Reading a nanobody interface, one mutation at a time

A phenylalanine projects from a helix of the bacterial citrate lyase acyl carrier protein, offering its aromatic ring to a partner. This protein is our target, and the binder is a nanobody. Every structure here is a model, and whether a mutation strengthens binding, weakens it or leaves it alone is decided by computation, not by measurement.

Target sequence: MKITKTGEAGREEKGDIYVKIEPASEGTGLKIDLTSSVERLYGERIRQTILDVLEEFGVEDAHVTAIDHGALDFVIRARVEAVLTYYSREEVSI

Starting nanobody: QVQLVESGGGLVQAGGSLRLSCAASGSDFSRLVIGWYRQAPGKQRELVAAITSKGKAYYADSVKGRFTLSRDNAKNTVYLQMNSLKPEDTAVYYCNVLPFEDYWGQGTQVTVSS

Folding the sequences together gives this model.
């Protein structure tokens, strides 16, 4: 999947994660800029959860900005998937 | 723009079951990630379950094994089957579209008596 436009989900609220996914040039790979209130303990896990969803959708090149305030794993997955499915380009049927 | 209408709430004894419906109109429902939230008096609204466009469901630990999400794209509806209900499940239940929850409906009240 190519990311062709910027999409966002979530809020900077307790128990939630704000996620922004932006296009990146071909060959850039996946760049994740994470800020988390629990980064020391869970930062690697949060990054891996985001990567897992991106890889499931076959995203090769993107810039992700995430601002986390203690989101549980299922919240992170839902937010990332929502961005990928809602903001994907779709040709309108006739 | 998507309009969502919650229904199916009611009063039930602990251990009982209810099935909530979230009916959508206006958008391509099959591409939406739909979340169910609940808000008990004096508490923050919390996401309890979400179902992806491909039908994969995610659950909060507090409801896992008791609640089941499903979607019927032909009817533009998401269902939340709630089994083994506990008094702690008492709340107003809302559905909304992820990525953004800009508009909330009235919700549907679920009351679980002991």
């Amino acid at each position: 999947m190519k990311i062709t436009k910027t999409g966002e989900a979530g809020r900077e609220e307790k128990g939630d994660i704000y996620v922004k996914i932006e296009p990146a040039s071909e060959g850039t790979g996946l760049k994740i800029d994470l800020t988390s209130s629990v980064e020391r303990l869970y930062g690697e896990r949060i990054r891996q959860t985001i990567l897992d969803v991106l890889e499931e959708f076959g995203v090769e090149d993107a810039h992700v900005t995430a601002i986390d305030h203690g989101a549980l794993d299922f919240v992170i997955r839902a937010r990332v998937e929502a961005v990928l499915t809602y903001y994907s380009r779709e040709e309108v049927s006739i | 723009q998507v309009q969502l209408v919650e229904s199916g709430g009611g009063l039930v004894q602990a251990g009982g079951s209810l099935r909530l419906s979230c009916a959508a109109s206006g958008s391509d429902f099959s591409r939406l990630v739909i979340g169910w939230y609940r808000q008990a008096p004096g508490k923050q609204r919390e996401l309890v379950a979400a179902i992806t466009s491909k039908g994969k469901a995610y659950y909060a630990d507090s409801v896992k094994g008791r609640f089941t999400l499903s979607r019927d794209n032909a009817k533009n509806t998401v269902y939340l089957q709630m089994n083994s209900l506990k008094p702690e499940d008492t709340a107003v239940y809302y559905c909304n579209v992820l990525p953004f929850e800009d508009y909330w409906g009235q919700g549907t009240q679920v009351t679980v008596s002991s």

Numbering runs sequentially along each chain and follows no antibody scheme. At the start, the binder's framework and CDR2 cover the target's Phe74, while CDR1 and CDR3 lie farther along the helix, around Ala82 and Tyr86. Each mutant is compared with the baseline, the best design so far.

The R31E mutant is set against the baseline, and its predicted binding is far inferior. The binder's Arg31, in CDR1, only grazes the target's Thr85, yet with glutamate there the model finds no reliable pose. Charge reversal is a drastic change, but so faint a contact does not explain the loss.

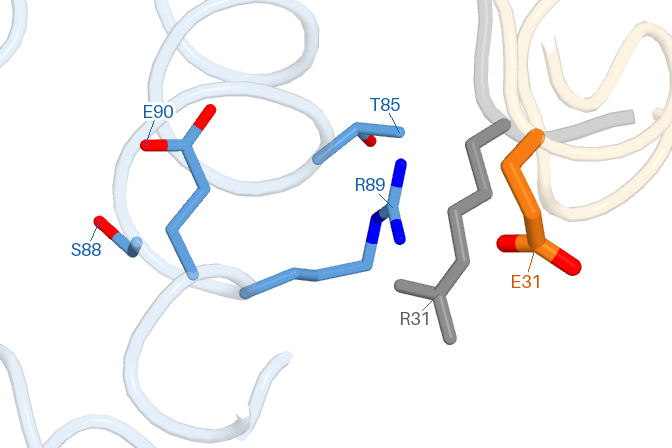
R31E near the target's Thr85, Ser88, Arg89 and Glu90, with the old side chain gray, the new one orange and target residues blue. These views use one predicted model apiece and draw its polar contacts as dashes; the text counts only contacts that most of the models share.

Computing R31L against the baseline gives a negative outcome for binding. Leucine also leaves the pose uncertain, though the penalty is smaller than with glutamate. An added negative charge therefore cannot be the whole story. Arginine's length or positive charge may help in a way its contact with the target's Thr85 does not reveal.

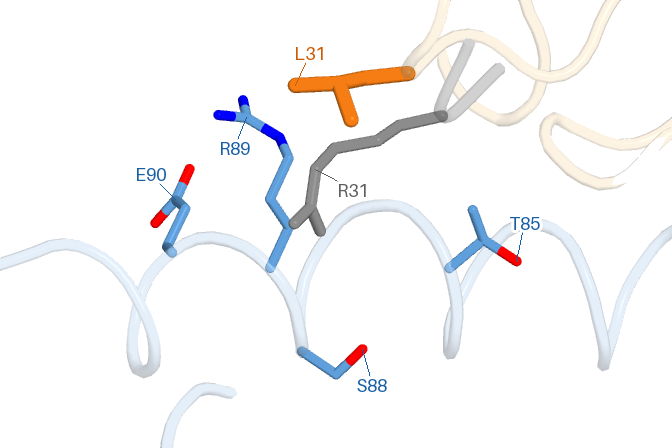
R31L with the target's Thr85, Ser88, Arg89 and Glu90.

Checked in silico, D102K looks like a wash. The binder's Asp102, in CDR3, brushes the target's Arg11, and lysine makes no lasting contact. The binder's Arg31 also comes close to the like-charged target Arg89. This charge reversal is tolerated, probably because position 102 lies at the rim. We keep aspartate.

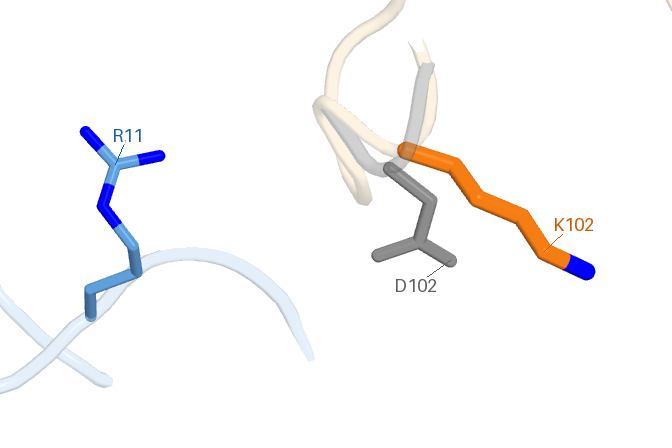
D102K beside the target's Arg11.

The T52V mutant, built from the baseline, is predicted to be neither stronger nor weaker. The binder's Thr52, in CDR2, rests against the target's Glu81, and so does valine. The two side chains have nearly the same shape, with a methyl replacing a hydroxyl, which suggests that the hydroxyl adds little. Threonine stays.

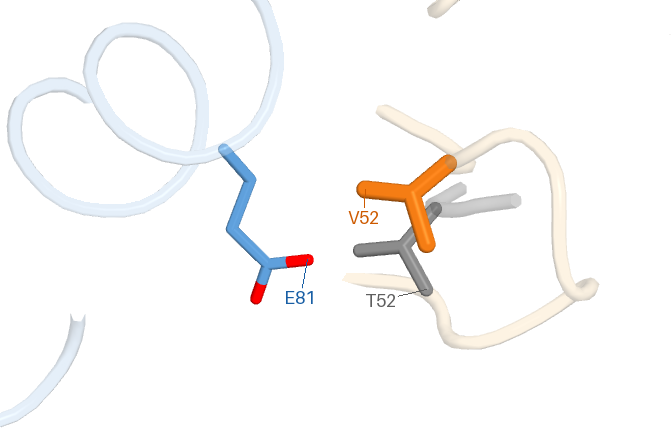
T52V beside the target's Glu81.

Were the binder to take on P99A, the expected result would be an improvement in binding. Alanine keeps the contacts that this CDR3 proline makes with the target's Ala82 and Tyr86, and the neighboring binder Leu98 now packs against the target's Arg79. Removing the proline ring may let the loop settle closer to the helix. This mutant becomes the baseline.

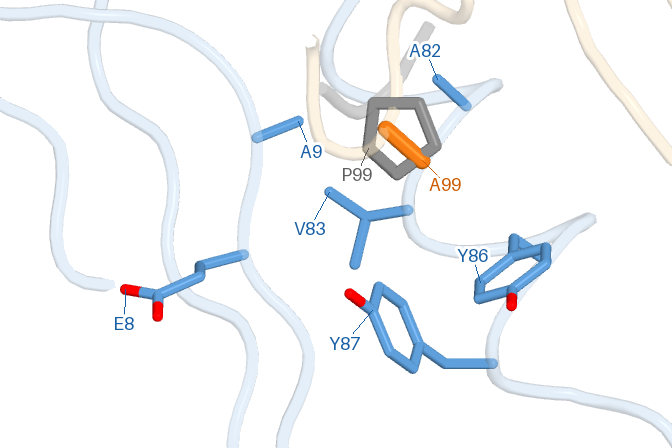
P99A among target residues including Ala82, Val83, Tyr86 and Tyr87.

With Y58W, the binder should hold the target less avidly than the baseline does. The binder's Tyr58, in CDR2, lies against the target's Phe74 and Arg77 and hydrogen-bonds to Glu81. Tryptophan keeps the packing and reaches Ala78, but loses the hydrogen bond, while the binder's Val33 picks up Glu81. The larger ring may fit less comfortably despite touching more of the target.

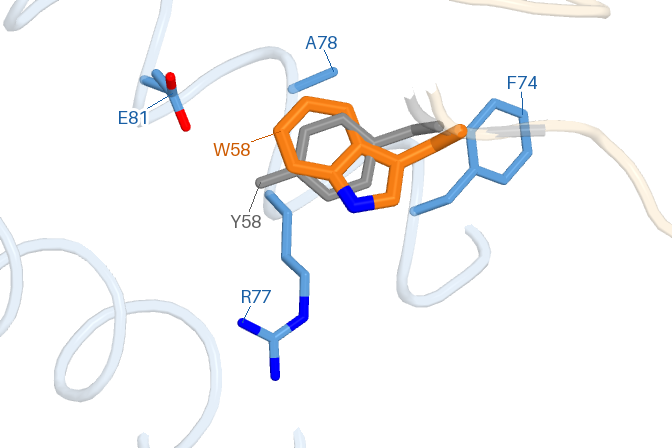
Y58W with the target's Phe74, Arg77, Ala78 and Glu81.

Set against the baseline, A50L is computed to bind far more weakly. The binder's Ala50, in CDR2, just reaches the target's Ala78. Leucine presses on both Ala78 and Phe74, and the binder's Val33 gains contact with Glu81. However, the binder's Leu47 loses Phe74 and Val75, and its Tyr58 loses the bond to Glu81. The extra bulk appears to wedge established contacts apart.

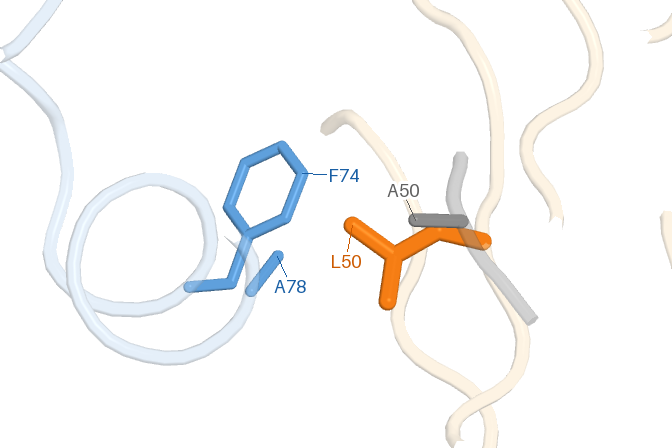
A50L facing the target's Phe74 and Ala78.

For Y59F, the computed outcome is flat. The binder's residue 59, in CDR2, only skims the target's Phe74, whether it is tyrosine or phenylalanine. Its hydroxyl seems to have no job at the interface, and the baseline is unchanged.

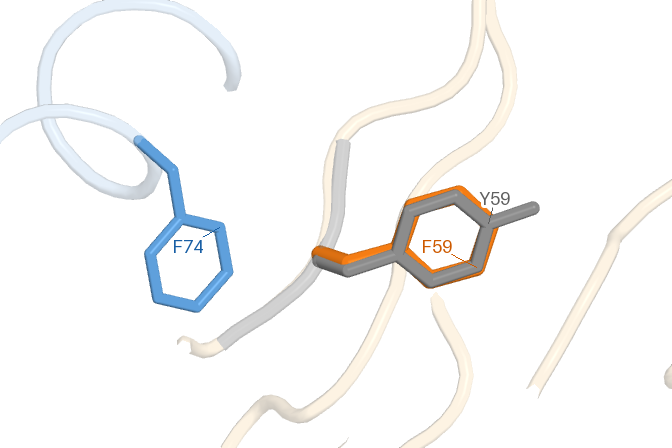
Y59F near the target's Phe74.

In silico, E101G looks like neither an upgrade nor a downgrade. The binder's Glu101, in CDR3, forms salt bridges with the target's Arg11 and Arg79. Glycine gives these up, while the binder's framework Tyr37 gains a hydrogen bond to Arg79. That bond may compensate, or the bridges may be worth little, since a long, flexible side chain pays to be immobilized and stripped of water. We retain glutamate.

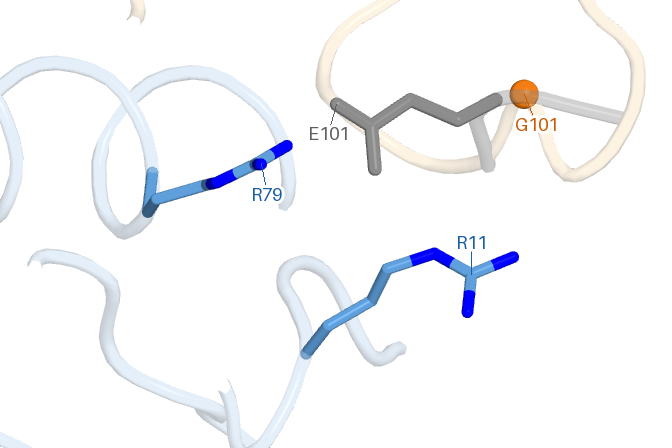
E101G with the target's Arg11 and Arg79.

Built from the baseline, A50G is predicted to be much the weaker binder. Glycine loses the light touch on the target's Ala78. The binder's Tyr58 now packs against Glu81, but its Leu98 comes away from Arg79. Taken with the leucine mutant, this suggests a space sized for a methyl group, although glycine could also loosen the binder's own backbone.

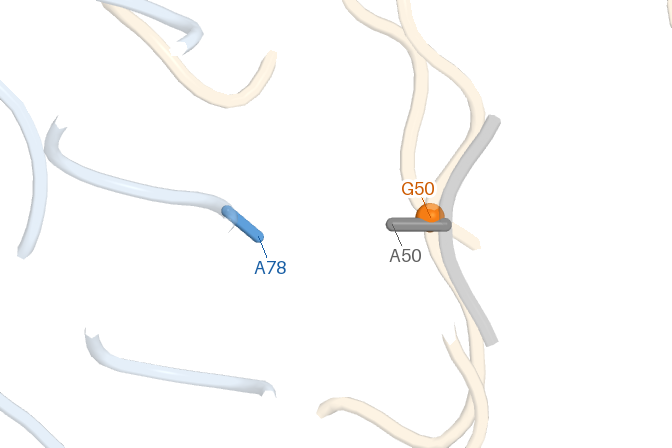
A50G facing the target's Ala78.

Were the binder to adopt Y58F, we would expect no real change in binding. Phenylalanine stays against the target's Phe74 and Arg77 and adds Ala78. The hydrogen bond to Glu81 goes, but the binder's Lys56 forms a salt bridge with that residue, while the binder's Leu98 loses its packing against Arg79. The hydroxyl thus appears replaceable, which points to ring size or shape as the trouble with tryptophan. Tyrosine stays.

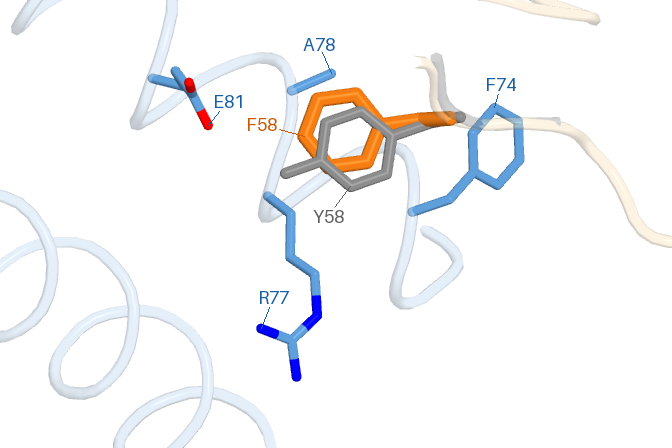
Y58F with the target's Phe74, Arg77, Ala78 and Glu81.

The A99G mutant should bind far less avidly than the baseline. The binder's Ala99 sits against the target's Ala82 and Tyr86, and without its methyl group no dependable pose emerges. So the gain from proline to alanine is not simply a matter of smaller being better. Alanine plausibly supplies packing without the constraint of proline or the looseness of glycine.

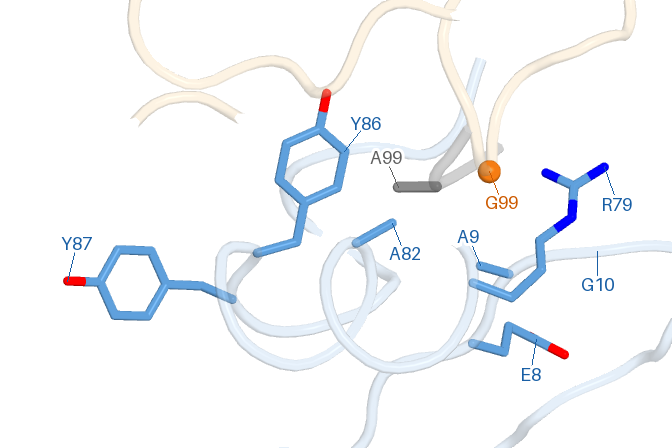
A99G among target residues including Arg79, Ala82, Tyr86 and Tyr87.

When Y58P is set against the baseline, its modelled binding is inferior. Proline still touches the target's Phe74 but gives up Arg77 and Glu81. The effect reaches the binder's CDR3, where Leu98 loses its packing on Arg79 and Ala99 leaves Ala82. Proline lacks the reach of an aromatic ring and may also distort the backbone, shifting how the whole binder sits.

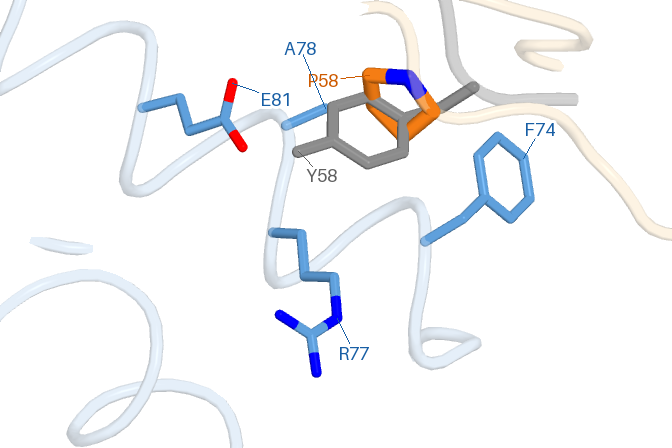
Y58P with the target's Phe74, Arg77, Ala78 and Glu81.

Computed against the baseline, L98F is strongly negative for binding. The binder's Leu98 nestles against the target's Ala78 and Arg79, and its backbone hydrogen-bonds to Arg79. With phenylalanine, the model cannot place the binder with confidence. The position is still hydrophobic, so the likely difficulty is fitting a broad, rigid ring where a branched chain sits.

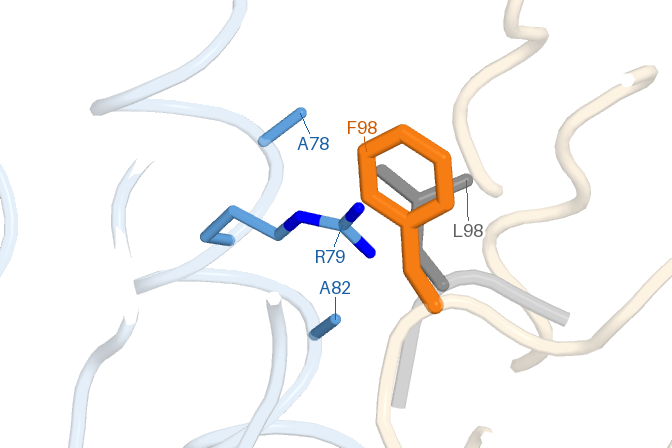
L98F with the target's Ala78, Arg79 and Ala82.

Checked in silico, L98D looks like a severe downgrade. Aspartate might seem a natural partner for the target's Arg79, but no convincing pose results. Leucine's side chain serves as packing, and a carboxylate in its place would probably lose water without adequate compensation. Both mutants suggest that the position needs the proper shape as well as nonpolar character.

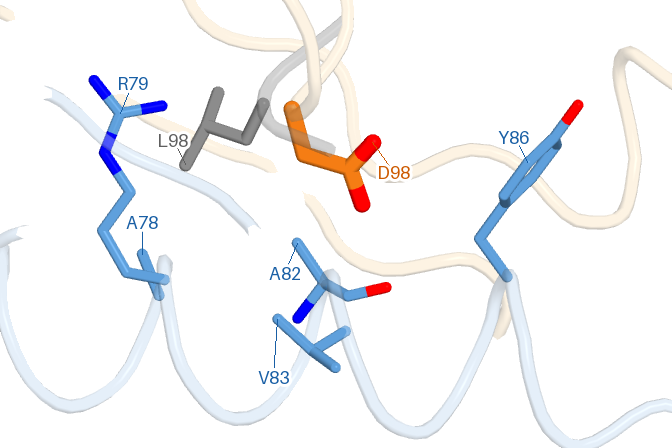
L98D laid onto the earlier design's pose, with target residues including Ala78, Arg79 and Ala82.

Built from the baseline, E101D is predicted to be the stronger binder. Aspartate preserves the salt bridges to the target's Arg11 and Arg79, and a backbone hydrogen bond to Arg11 appears. Being a methylene shorter than glutamate, it may draw the loop closer and hold the same charge with less freedom to lose. This mutant becomes the baseline, carrying P99A+E101D.

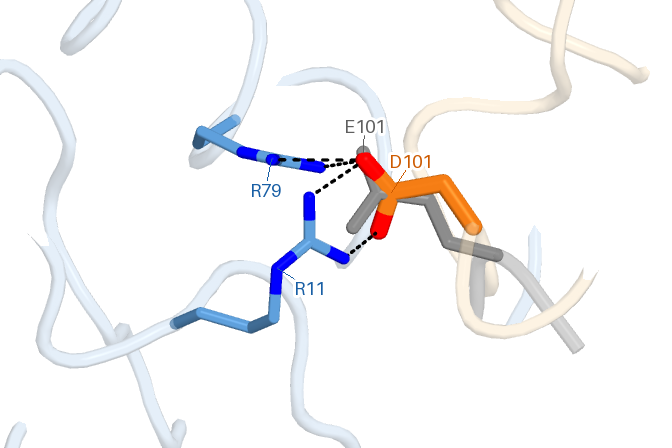
E101D with the target's Arg11 and Arg79.

Were the binder to take on D101S, the predicted result would be a loss of binding. Serine gives up the salt bridges and the backbone hydrogen bond, leaving only a glancing contact with the target's Arg11. A short polar side chain seems no substitute for a well-placed carboxylate. Note that the comparison is now with aspartate, a higher bar than the glutamate that glycine matched.

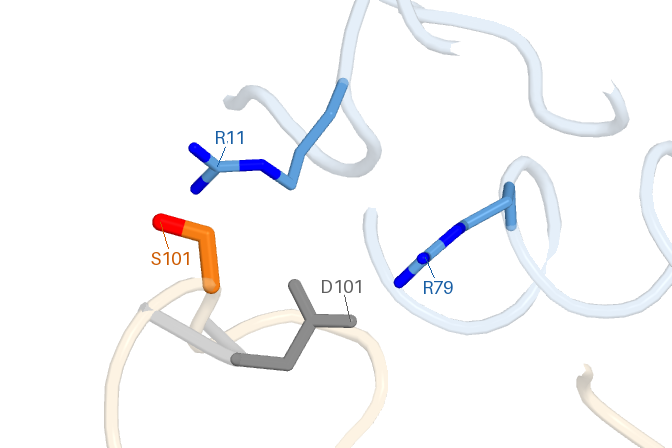
D101S with the target's Arg11 and Arg79.

With D101V, the binder should bind less avidly than the baseline. Valine keeps the backbone hydrogen bond to the target's Arg11, and the binder's Tyr37 bonds to Arg79, but the salt bridges are gone. Glutamate has the bridges without the backbone bond, and valine has the reverse. Aspartate's advantage probably comes from combining them.

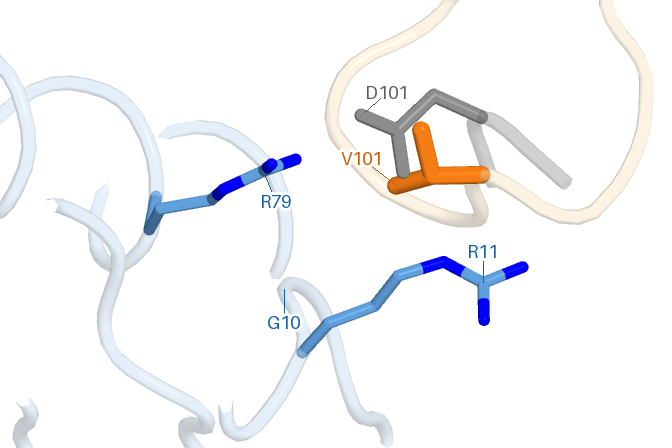
D101V with the target's Gly10, Arg11 and Arg79.

The best design overall is P99A+E101D. It is predicted to bind far better than the starting nanobody, with moderate confidence in the modelled interface.

Final nanobody: QVQLVESGGGLVQAGGSLRLSCAASGSDFSRLVIGWYRQAPGKQRELVAAITSKGKAYYADSVKGRFTLSRDNAKNTVYLQMNSLKPEDTAVYYCNVLAFDDYWGQGTQVTVSS

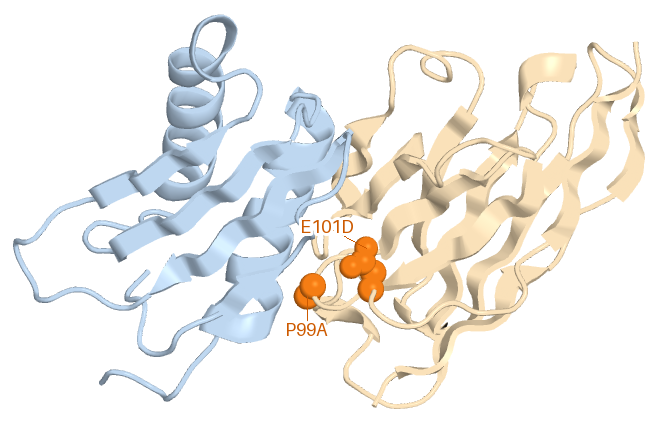
The whole final complex, with the target pale blue, the binder pale orange and the side chains that differ from the start shown as orange spheres.

What does this target want from a binder? The predictions favor close, mostly nonpolar packing along the helix from Phe74 to Tyr86. At the target's Phe74, the binder supplies Leu47, Ala60 and a ring at position 58, where tyrosine or phenylalanine serves and tryptophan or proline costs predicted binding. Facing the target's Ala78, the binder's position 50 does best as alanine, with little tolerance for either more or less bulk. The binder's Leu98 should stay against Ala78 and Arg79, and its Ala99 against Ala82 and Tyr86. The binder's Leu32, Val33 and Phe100 complete this surface, though they are untested.

Beside that packing, the predictions favor a short acidic side chain, the binder's Asp101, to engage the target's Arg11 and Arg79. They also favor keeping the binder's Arg31, which in the final model hydrogen-bonds with the target's Thr85 and the Tyr86 backbone, despite lying against the like-charged Arg89. Binder positions 52, 59 and 102 accept the substitutions tried without predicted gain. The changes most to avoid are glycine at 50 or 99, extra bulk at 50 or 98, and an acidic residue at 31 or 98.